Target, the cyanophage baseplate Pam3 plug gp18 domain-containing protein from Enterobacteriaceae: MIVIPLNSEPNQSLTITLDSVEHSLTIKEAGGSMVMTIVRDGKTIISNTRLLSGTLIVPYTYLEAGNFIFLTDDEEMPYYTKFDRQVLLYVSAAELEQYR

Starting nanobody binder, numbered sequentially rather than by an antibody scheme: AVQLQASGGGFVQPGGSLRLSCAASGFTVRTATMGWFRQAPGKEREFVSAITRGDGSTYYADSVKGRFTISRDNSKNTVYLQMNSLRAEDTATYYCARGYYGEIPFVFSPETVSVWGQGTQVTVSS

Here is the predicted structure of the unmutated complex.
């Protein structure tokens, strides 16, 4: 699995290759919470979806691809002022199969 | 402040047993996935065992299954690793670890550890 580097900023975008596929990730502050947009191989997978702690971010409709999870120290919500101690992970499809 | 204190390491002959302890402060061990990693000289830190928050499901690396048992004593806020049938390849520095919040065991790796304890040395030699 891979740690996705994030800045402690209310809005940010990055492009990263994961499992040999280009991803565009956008993370924004909205109404006191964080939302995420994922573009995988030029196709929008989720758009402005509210981030929660400890759950897979992409709905389970894409069996051949990895997923993302946002982790926090406790039940707190993901928020940009805390990104220095919170972590966004990518989990490969192979890793997801091992823990089904 | 959150802290983990590992102890119980030592020298032991092959086939022997040791029990490692990890005393936690600043949080309740039941609320977090807890585990053990180890690092031999010249190698990367590797997963050994984990116990999940809440229900206490246990997980083991293939190399230690059947020989090691992880357990948790919530009244003492402590996690244990019982190591039986020790082998030379078990020689390493053992680290107690707390994972980030979540119930997904597959995320318990060096990258997903939120707090590391100090290491305790285990040496298995005749």
């Amino acid at each position: 699995m891979i740690v996705i580097p994030l800045n402690s900023e209310p809005n940010q975008s990055l492009t990263i290759t994961l499992d040999s596929v280009e991803h565009s990730l956008t993370i924004k502050e909205a109404g006191g919470s964080m939302v995420m947009t994922i573009v995988r191989d030029g196709k929008t997978i989720i758009s402005n979806t509210r981030l929660l702690s400890g759950t897979l971010i992409v709905p389970y409709t894409y069996l051949e691809a990895g997923n993302f999870i946002f982790l926090t120290d406790d039940e707190e919500m993901p928020y940009y002022t805390k990104f220095d101690r919170q972590v966004l992970l990518y989990v490969s499809a192979a890793e997801l199969e091992q823990y089904r | 402040a959150v802290q983990l204190q590992a102890s119980g390491g030592g020298f032991v002959q092959p086939g022997g047993s040791l029990r490692l302890s990890c005393a936690a402060s600043g949080f309740t061990v039941r609320t977090a996935t807890m585990g053990w990693f180890r690092q031999a000289p010249g190698k990367e830190r590797e997963f050994v065992s984990a116990i999940t928050r809440g229900d206490g499901s246990t997980y083991y690396a293939d190399s230690v299954k059947g020989r090691f048992t992880i357990s948790r004593d919530n009244s003492k806020n402590t996690v244990y690793l019982q190591m039986n049938s020790l082998r030379a390849e078990d020689t390493a520095t053992y680290y107690c670890a707390r994972g980030y919040y979540g119930e997904i065991p597959f995320v318990f790796s060096p990258e997903t550890v939120s707090v590391w304890g100090q290491g305790t040395q285990v040496t298995v030699s005749s």

All structures and outcomes here are computed predictions, and none has been checked by experiment.

## Trial 1: Glu111→Phe

Q: The reference, meaning the best design so far, is initially the starting nanobody. Its Glu111, in the CDR3 loop, rests against target Val3. What does Glu111→Phe do?

A: It is expected to make little difference, so the reference stays. Phe111 lies against target Met1 instead. Since a neutral ring can replace the acid, negative charge is probably not essential here.

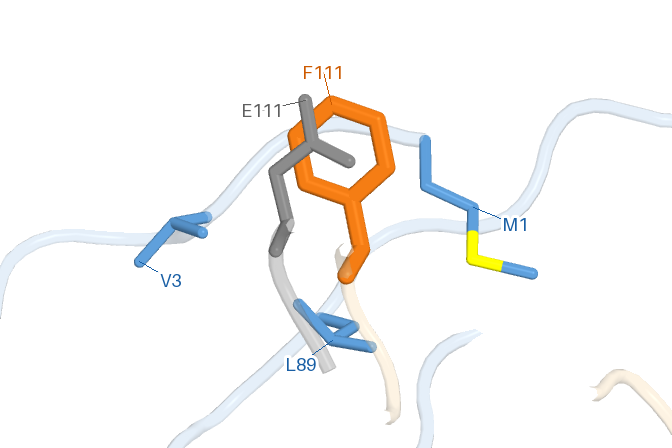
Binder Glu111→Phe near target Met1, Val3 and Leu89, with the old side chain gray, the new one orange and target residues blue. Here and below, any dashes link polar atoms that lie close in one sampled model; the description keeps to bonds found in a majority of the models.

## Trial 2: Gly99→Phe

Q: Binder Gly99, in CDR3, has no lasting contact with the target. How does Gly99→Phe fare?

A: The mutation is expected to help, and it joins the reference. Phe99 makes no lasting contact either, although binder Glu111 now reaches target Leu89. The benefit may be indirect: replacing a flexible glycine could restrict the loop to a shape that suits the target.

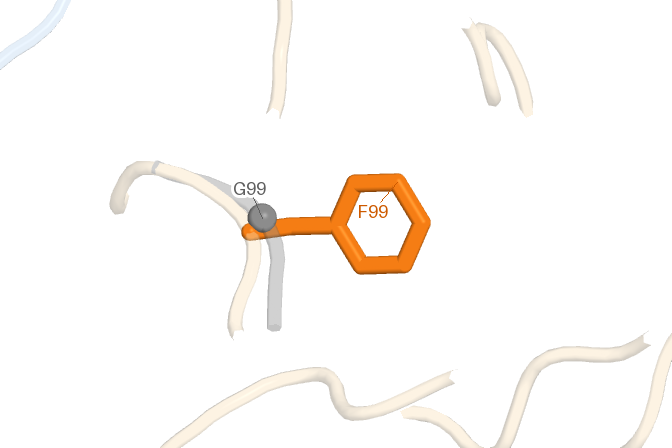
Binder Gly99→Phe, with no target residue near enough to be drawn.

## Trial 3: Ile104→Tyr

Q: In CDR3, binder Ile104 sits against target Ile69 and Tyr99. What follows from Ile104→Tyr?

A: No real change is expected, and the reference keeps Ile104. The tyrosine leans on target Leu71 instead, so one nonpolar contact may be making up for the loss of others.

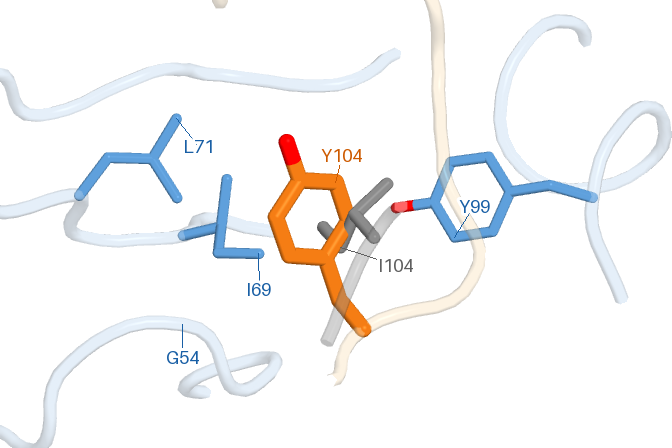
Binder Ile104→Tyr with target Gly54, Ile69, Leu71 and Tyr99.

## Trial 4: Arg98→Gly + Tyr101→Arg

Q: In CDR3, binder Arg98 forms a salt bridge with target Asp73. Binder Tyr101 shares a backbone hydrogen bond with target Thr72, lies against Asp74 and Glu75, and hydrogen-bonds to Glu75. What is the effect of Arg98→Gly + Tyr101→Arg?

A: Together they are expected to hurt, and neither is kept. Gly98 loses touch with the target. Arg101 still meets target Asp74 and forms a salt bridge with Glu75, but the backbone bond to Thr72 is gone. Binder Tyr100 gains a hydrogen bond to the backbone of target Arg85. The new interactions apparently do not repay those lost along this acidic loop, though the cost cannot be assigned to either mutation alone.

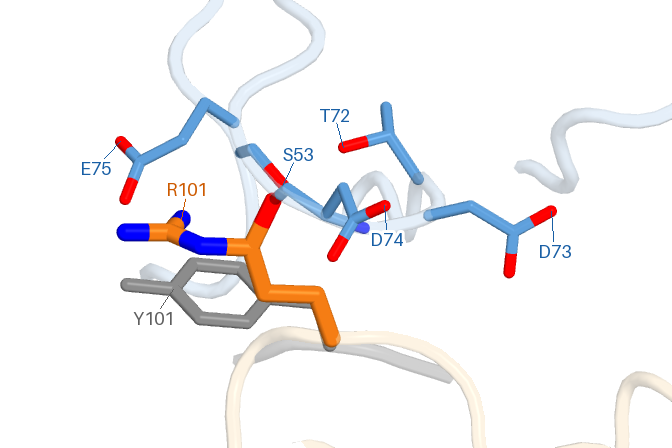
Binder Tyr101→Arg with target Ser53, Thr72, Asp73, Asp74 and Glu75.

## Trial 5: Tyr100→Arg

Q: Binder Tyr100, in CDR3, packs against target Leu71, Thr72 and Val87. What happens with Tyr100→Arg?

A: This is expected to hurt badly, so Tyr100 stays. The arginine still touches target Leu71 and Val87, hydrogen-bonds to the Arg85 backbone and pairs with Asp73. Meanwhile, binder Arg98 loses its own bridge to Asp73, and binder Val107 and Glu111 part from target Tyr99 and Leu89, respectively. The arginines may compete for the same acid, and a flexible, charged chain probably covers the nonpolar strand residues less well than a ring.

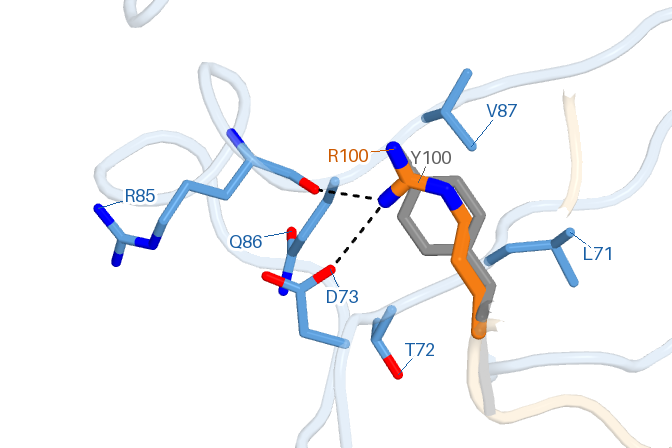
Binder Tyr100→Arg with target Leu71, Thr72, Asp73, Arg85 and Val87.

## Trial 6: Ile104→Val

Q: Ile104→Val removes a carbon from the binder side chain that meets target Ile69 and Tyr99. How does the design respond?

A: It is expected to perform about the same, leaving the reference unchanged. Val104 only grazes target Leu71, which suggests that the isoleucine's contacts contribute little.

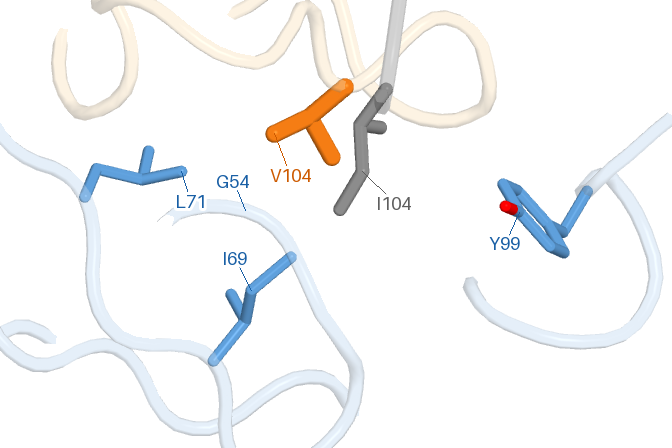
Binder Ile104→Val with target Gly54, Ile69, Leu71 and Tyr99.

## Trial 7: Tyr100→Thr

Q: Tyr100→Thr replaces the binder ring lying on target Leu71, Thr72 and Val87 with a short, hydroxyl-bearing side chain. What is the result?

A: The mutation is expected to hurt greatly and is dropped. The binder cannot be placed on the target with confidence, so no new contacts can be described. Threonine may simply be too short to cover the surface that tyrosine does.

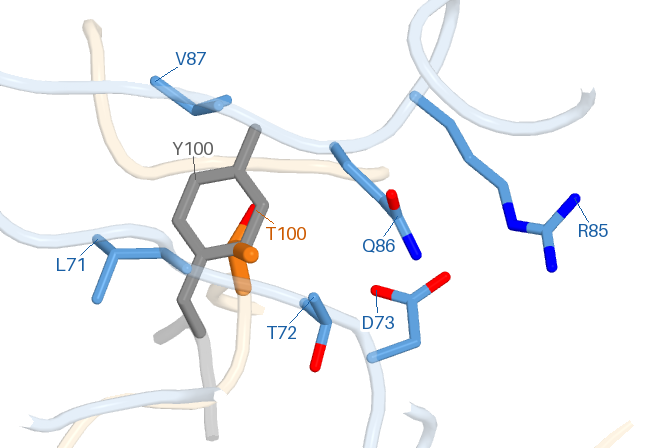
Binder Tyr100→Thr with target Leu71, Thr72, Asp73, Arg85 and Val87.

## Trial 8: Tyr100→Lys + Phe106→Arg

Q: Binder Tyr100 touches target Leu71, Thr72 and Val87, while binder Phe106, further along CDR3, rests on Tyr99 in a target helix. What comes of Tyr100→Lys + Phe106→Arg?

A: The pair is expected to hurt, and the reference stands. Lys100 keeps the tyrosine's partners, adding a salt bridge to target Asp73 and a hydrogen bond to the Arg85 backbone. Arg106 stays on target Tyr99 and makes a backbone hydrogen bond to it. Binder Arg98 trades its salt bridge for a hydrogen bond to the Asp73 backbone. Binder Tyr101 gains target Ser53 but loses its hydrogen bond to Glu75, and binder Glu111 leaves target Leu89. As in trial 5, a positive charge at binder position 100 seems to displace an existing salt bridge, although Arg106 may share the blame.

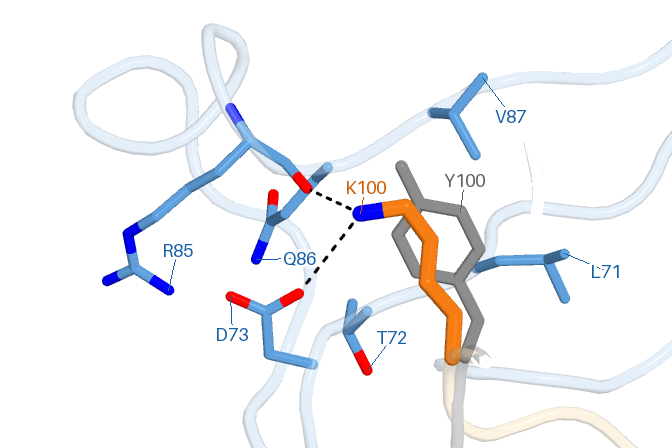
Binder Tyr100→Lys with target Leu71, Thr72, Asp73, Arg85 and Val87.

## Trial 9: Phe106→Leu

Q: The ring of binder Phe106 contacts target Tyr99. What does Phe106→Leu do?

A: The expected effect is neutral, and the mutation is not kept. Leu106 also meets target Tyr99, while binder Tyr101 loses its hydrogen bond to target Glu75. An aromatic ring appears unnecessary at position 106.

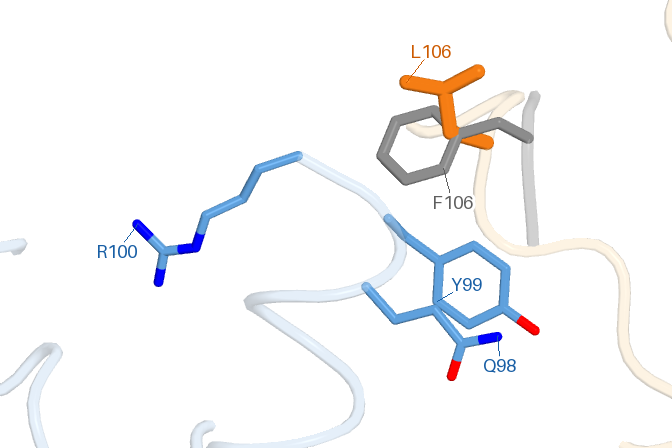
Binder Phe106→Leu with target Gln98, Tyr99 and Arg100.

## Trial 10: Ile104→Pro + Phe106→Trp

Q: Binder Ile104 touches target Ile69 and Tyr99, and binder Phe106 shares that tyrosine. How does Ile104→Pro + Phe106→Trp compare with the reference?

A: It is expected to come out about level, so the reference holds. Pro104 makes no persistent contact, and Trp106 lies against target Ile69. The larger ring may cover surface that the isoleucine vacates, or both positions may just be tolerant.

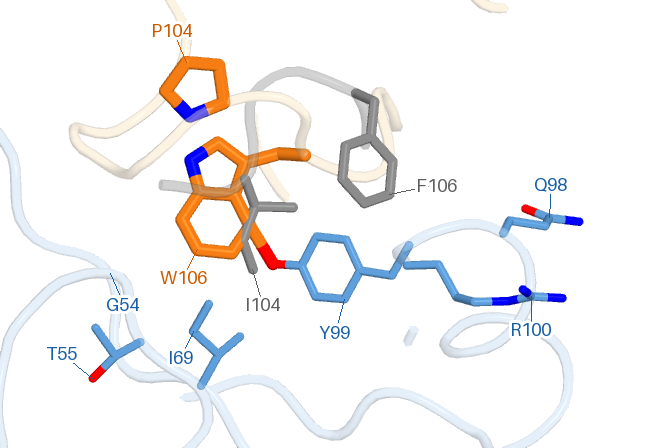
Binder Ile104→Pro + Phe106→Trp with target Gly54, Thr55, Ile69 and Tyr99.

## Trial 11: Phe106→Trp

Q: Binder Phe106 rests on target Tyr99. What happens when Phe106→Trp is made alone?

A: It is expected neither to help nor to hurt, and Phe106 remains. Trp106 contacts the same tyrosine, and binder Ile104 picks up target Leu71. Extra ring area seems to offer little by itself.

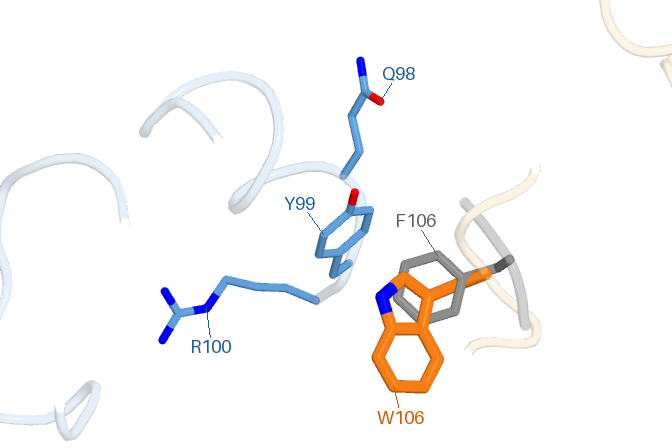
Binder Phe106→Trp with target Gln98, Tyr99 and Arg100.

## Trial 12: Val107→Leu

Q: Binder Val107, in CDR3, lies against target Met1 and Tyr99. What is the effect of Val107→Leu?

A: Leucine is expected to help, and the reference now carries it alongside Phe99. Leu107 keeps those partners and also reaches Val91 on a target strand. Binder Ser109 comes against target Met1, while binder Tyr101 loses its hydrogen bond to target Glu75. The longer side chain probably fills this hydrophobic patch more completely.

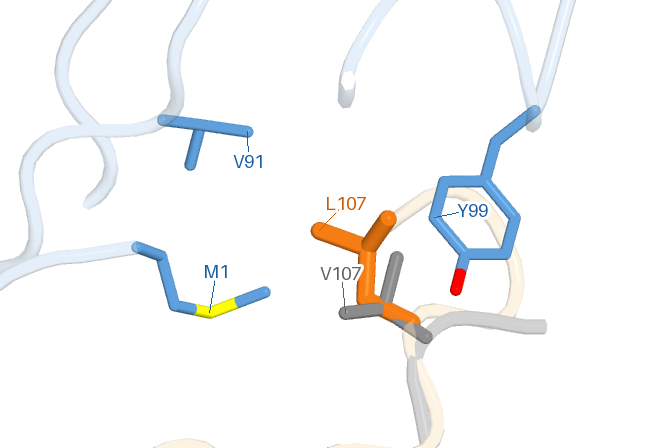
Binder Val107→Leu with target Met1, Val91 and Tyr99.

## Trial 13: Gly102→Phe + Phe106→Trp

Q: In the reference's CDR3, Gly102 only brushes target Gly54, and Phe106 only brushes target Tyr99. What follows from Gly102→Phe + Phe106→Trp?

A: The combination is expected to help, and both mutations enter the reference. Phe102 settles against target Gly54 and Leu71, and Trp106 against target Leu96 and Tyr99. Binder Tyr101 also reaches Gly54, and binder Arg53, in CDR2, gains a salt bridge with target Glu75. Having no side chain, Gly54 plausibly leaves room for a ring to lie close. Phe102 is the likelier source of the gain, since Phe106→Trp alone is neutral in trial 11, though on an earlier reference.

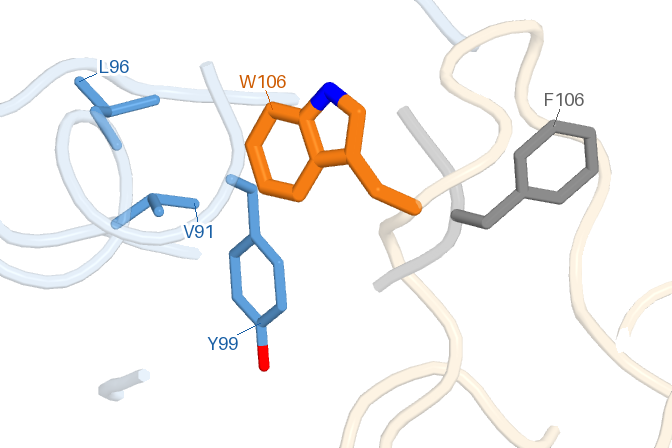
Binder Phe106→Trp with target Val91, Leu96 and Tyr99.

## Trial 14: Glu111→Gly

Q: Binder Glu111 now rests against target Met1 and Leu89. How does Glu111→Gly fare?

A: Removing the side chain is expected to hurt, so Glu111 stays. Gly111 makes only glancing contact with target Leu71 and Leu89. Given that phenylalanine is tolerated in trial 1, glutamate probably contributes through packing more than charge. Glycine may also loosen the loop.

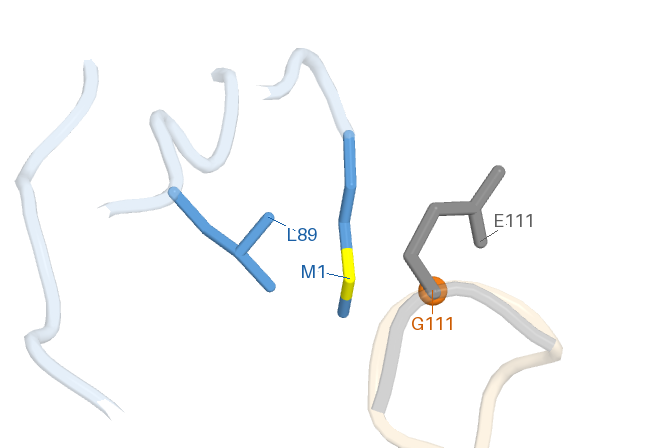
Binder Glu111→Gly with target Met1 and Leu89.

## Trial 15: Tyr100→Leu + Trp106→Phe

Q: Binder Tyr100 covers target Leu71, Thr72 and Val87, and binder Trp106 meets target Leu96 and Tyr99. What does Tyr100→Leu + Trp106→Phe do?

A: These mutations are expected to hurt and are not carried forward. Leu100 retains target Leu71 and Val87 but misses Thr72, and Phe106 touches target Tyr99 and Arg100. Binder Phe102 loses target Gly54, and binder Glu111 loses target Leu89. Because phenylalanine and tryptophan are interchangeable in trial 11, Leu100 is the more probable cause. Hydrophobicity alone may not replace the tyrosine's shape and reach.

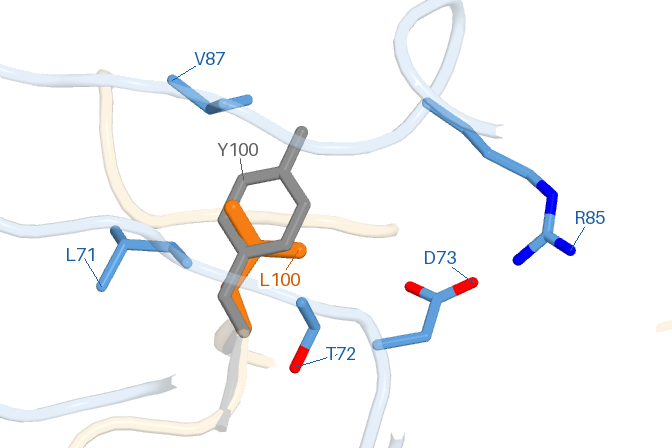
Binder Tyr100→Leu with target Leu71, Thr72, Asp73, Arg85 and Val87.

## Trial 16: Trp106→Gln

Q: Trp106→Gln puts a polar amide in place of the binder ring that touches target Leu96 and Tyr99. What is the result?

A: Little change is expected, and the reference keeps Trp106. Gln106 just skims target Tyr99, and binder Leu107 loses a contact with target Ile69. Packing from position 106 onto the helix therefore seems largely dispensable.

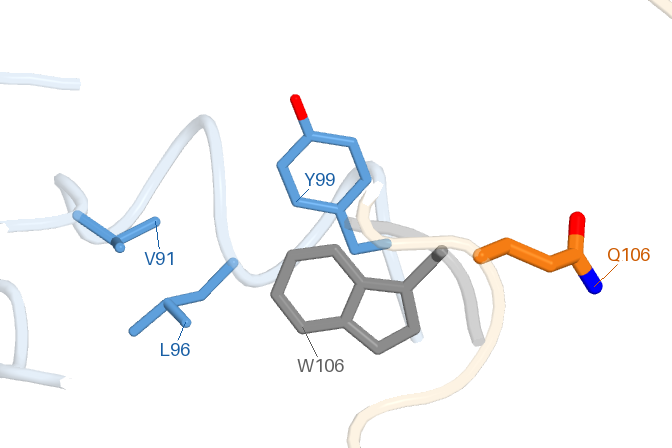
Binder Trp106→Gln with target Val91, Leu96 and Tyr99.

## Trial 17: Trp106→Tyr

Q: Binder Trp106 lies against target Leu96 and Tyr99. What happens with Trp106→Tyr?

A: The design is expected to do about as well as the reference, which is retained. Tyr106 contacts target Tyr99 without reaching Leu96, again suggesting a permissive position.

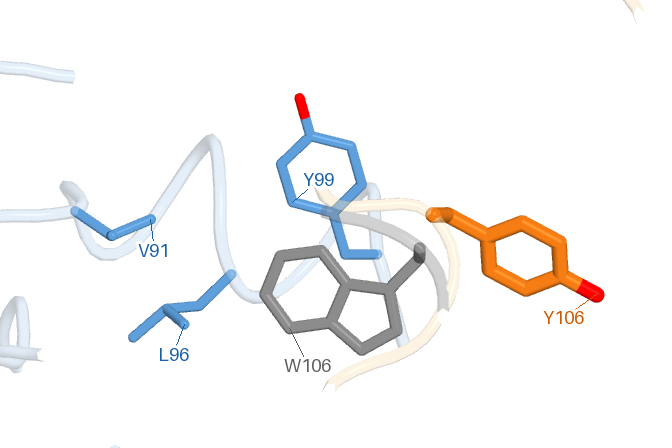
Binder Trp106→Tyr with target Val91, Leu96 and Tyr99.

## What the target wants

The best design overall comes from trial 13 and carries Gly99→Phe + Gly102→Phe + Phe106→Trp + Val107→Leu. It is predicted to be far better than the start, with a confidently modelled interface.

Its sequence: AVQLQASGGGFVQPGGSLRLSCAASGFTVRTATMGWFRQAPGKEREFVSAITRGDGSTYYADSVKGRFTISRDNSKNTVYLQMNSLRAEDTATYYCARFYYFEIPWLFSPETVSVWGQGTQVTVSS

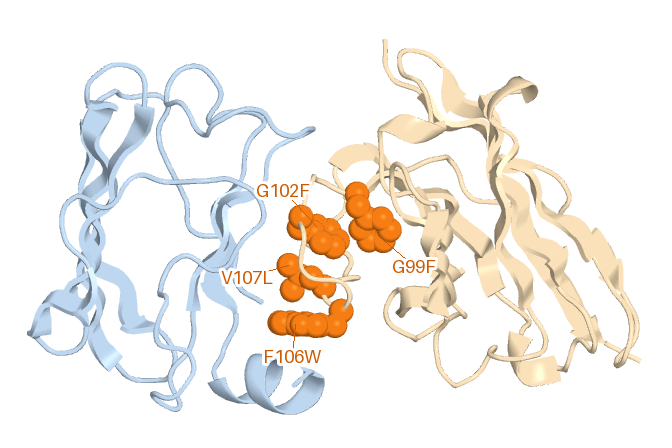
The whole final complex, with the target pale blue, the binder pale orange and side chains that differ from the start as orange spheres.

The predictions favor a CDR3 that covers the target's nonpolar strands and makes polar contacts with the neighboring loops. Binder Tyr100, on target Leu71, Thr72 and Val87, appears central: arginine or threonine is expected to hurt greatly, and the paired mutations that include lysine or leucine also fall behind. Around it, the predictions favor leucine at binder position 107 near target Met1, probably phenylalanine at 102 over target Gly54 and Leu71, and phenylalanine at 99, perhaps to shape the loop. Position 111 seems to need a side chain large enough to pack near target Met1 and Leu89.

At the target's acidic loop, the favored design pairs binder Arg98 with Asp73 and binder Arg53 with Glu75. The backbones of binder Tyr101 and Glu103 hydrogen-bond to those of target Thr72 and Gly54, respectively. Binder positions 104 and 106 accept varied side chains despite touching the target. The predictions argue against replacing binder Tyr100, giving up Arg98 and Tyr101 together, or cutting position 111 back to glycine.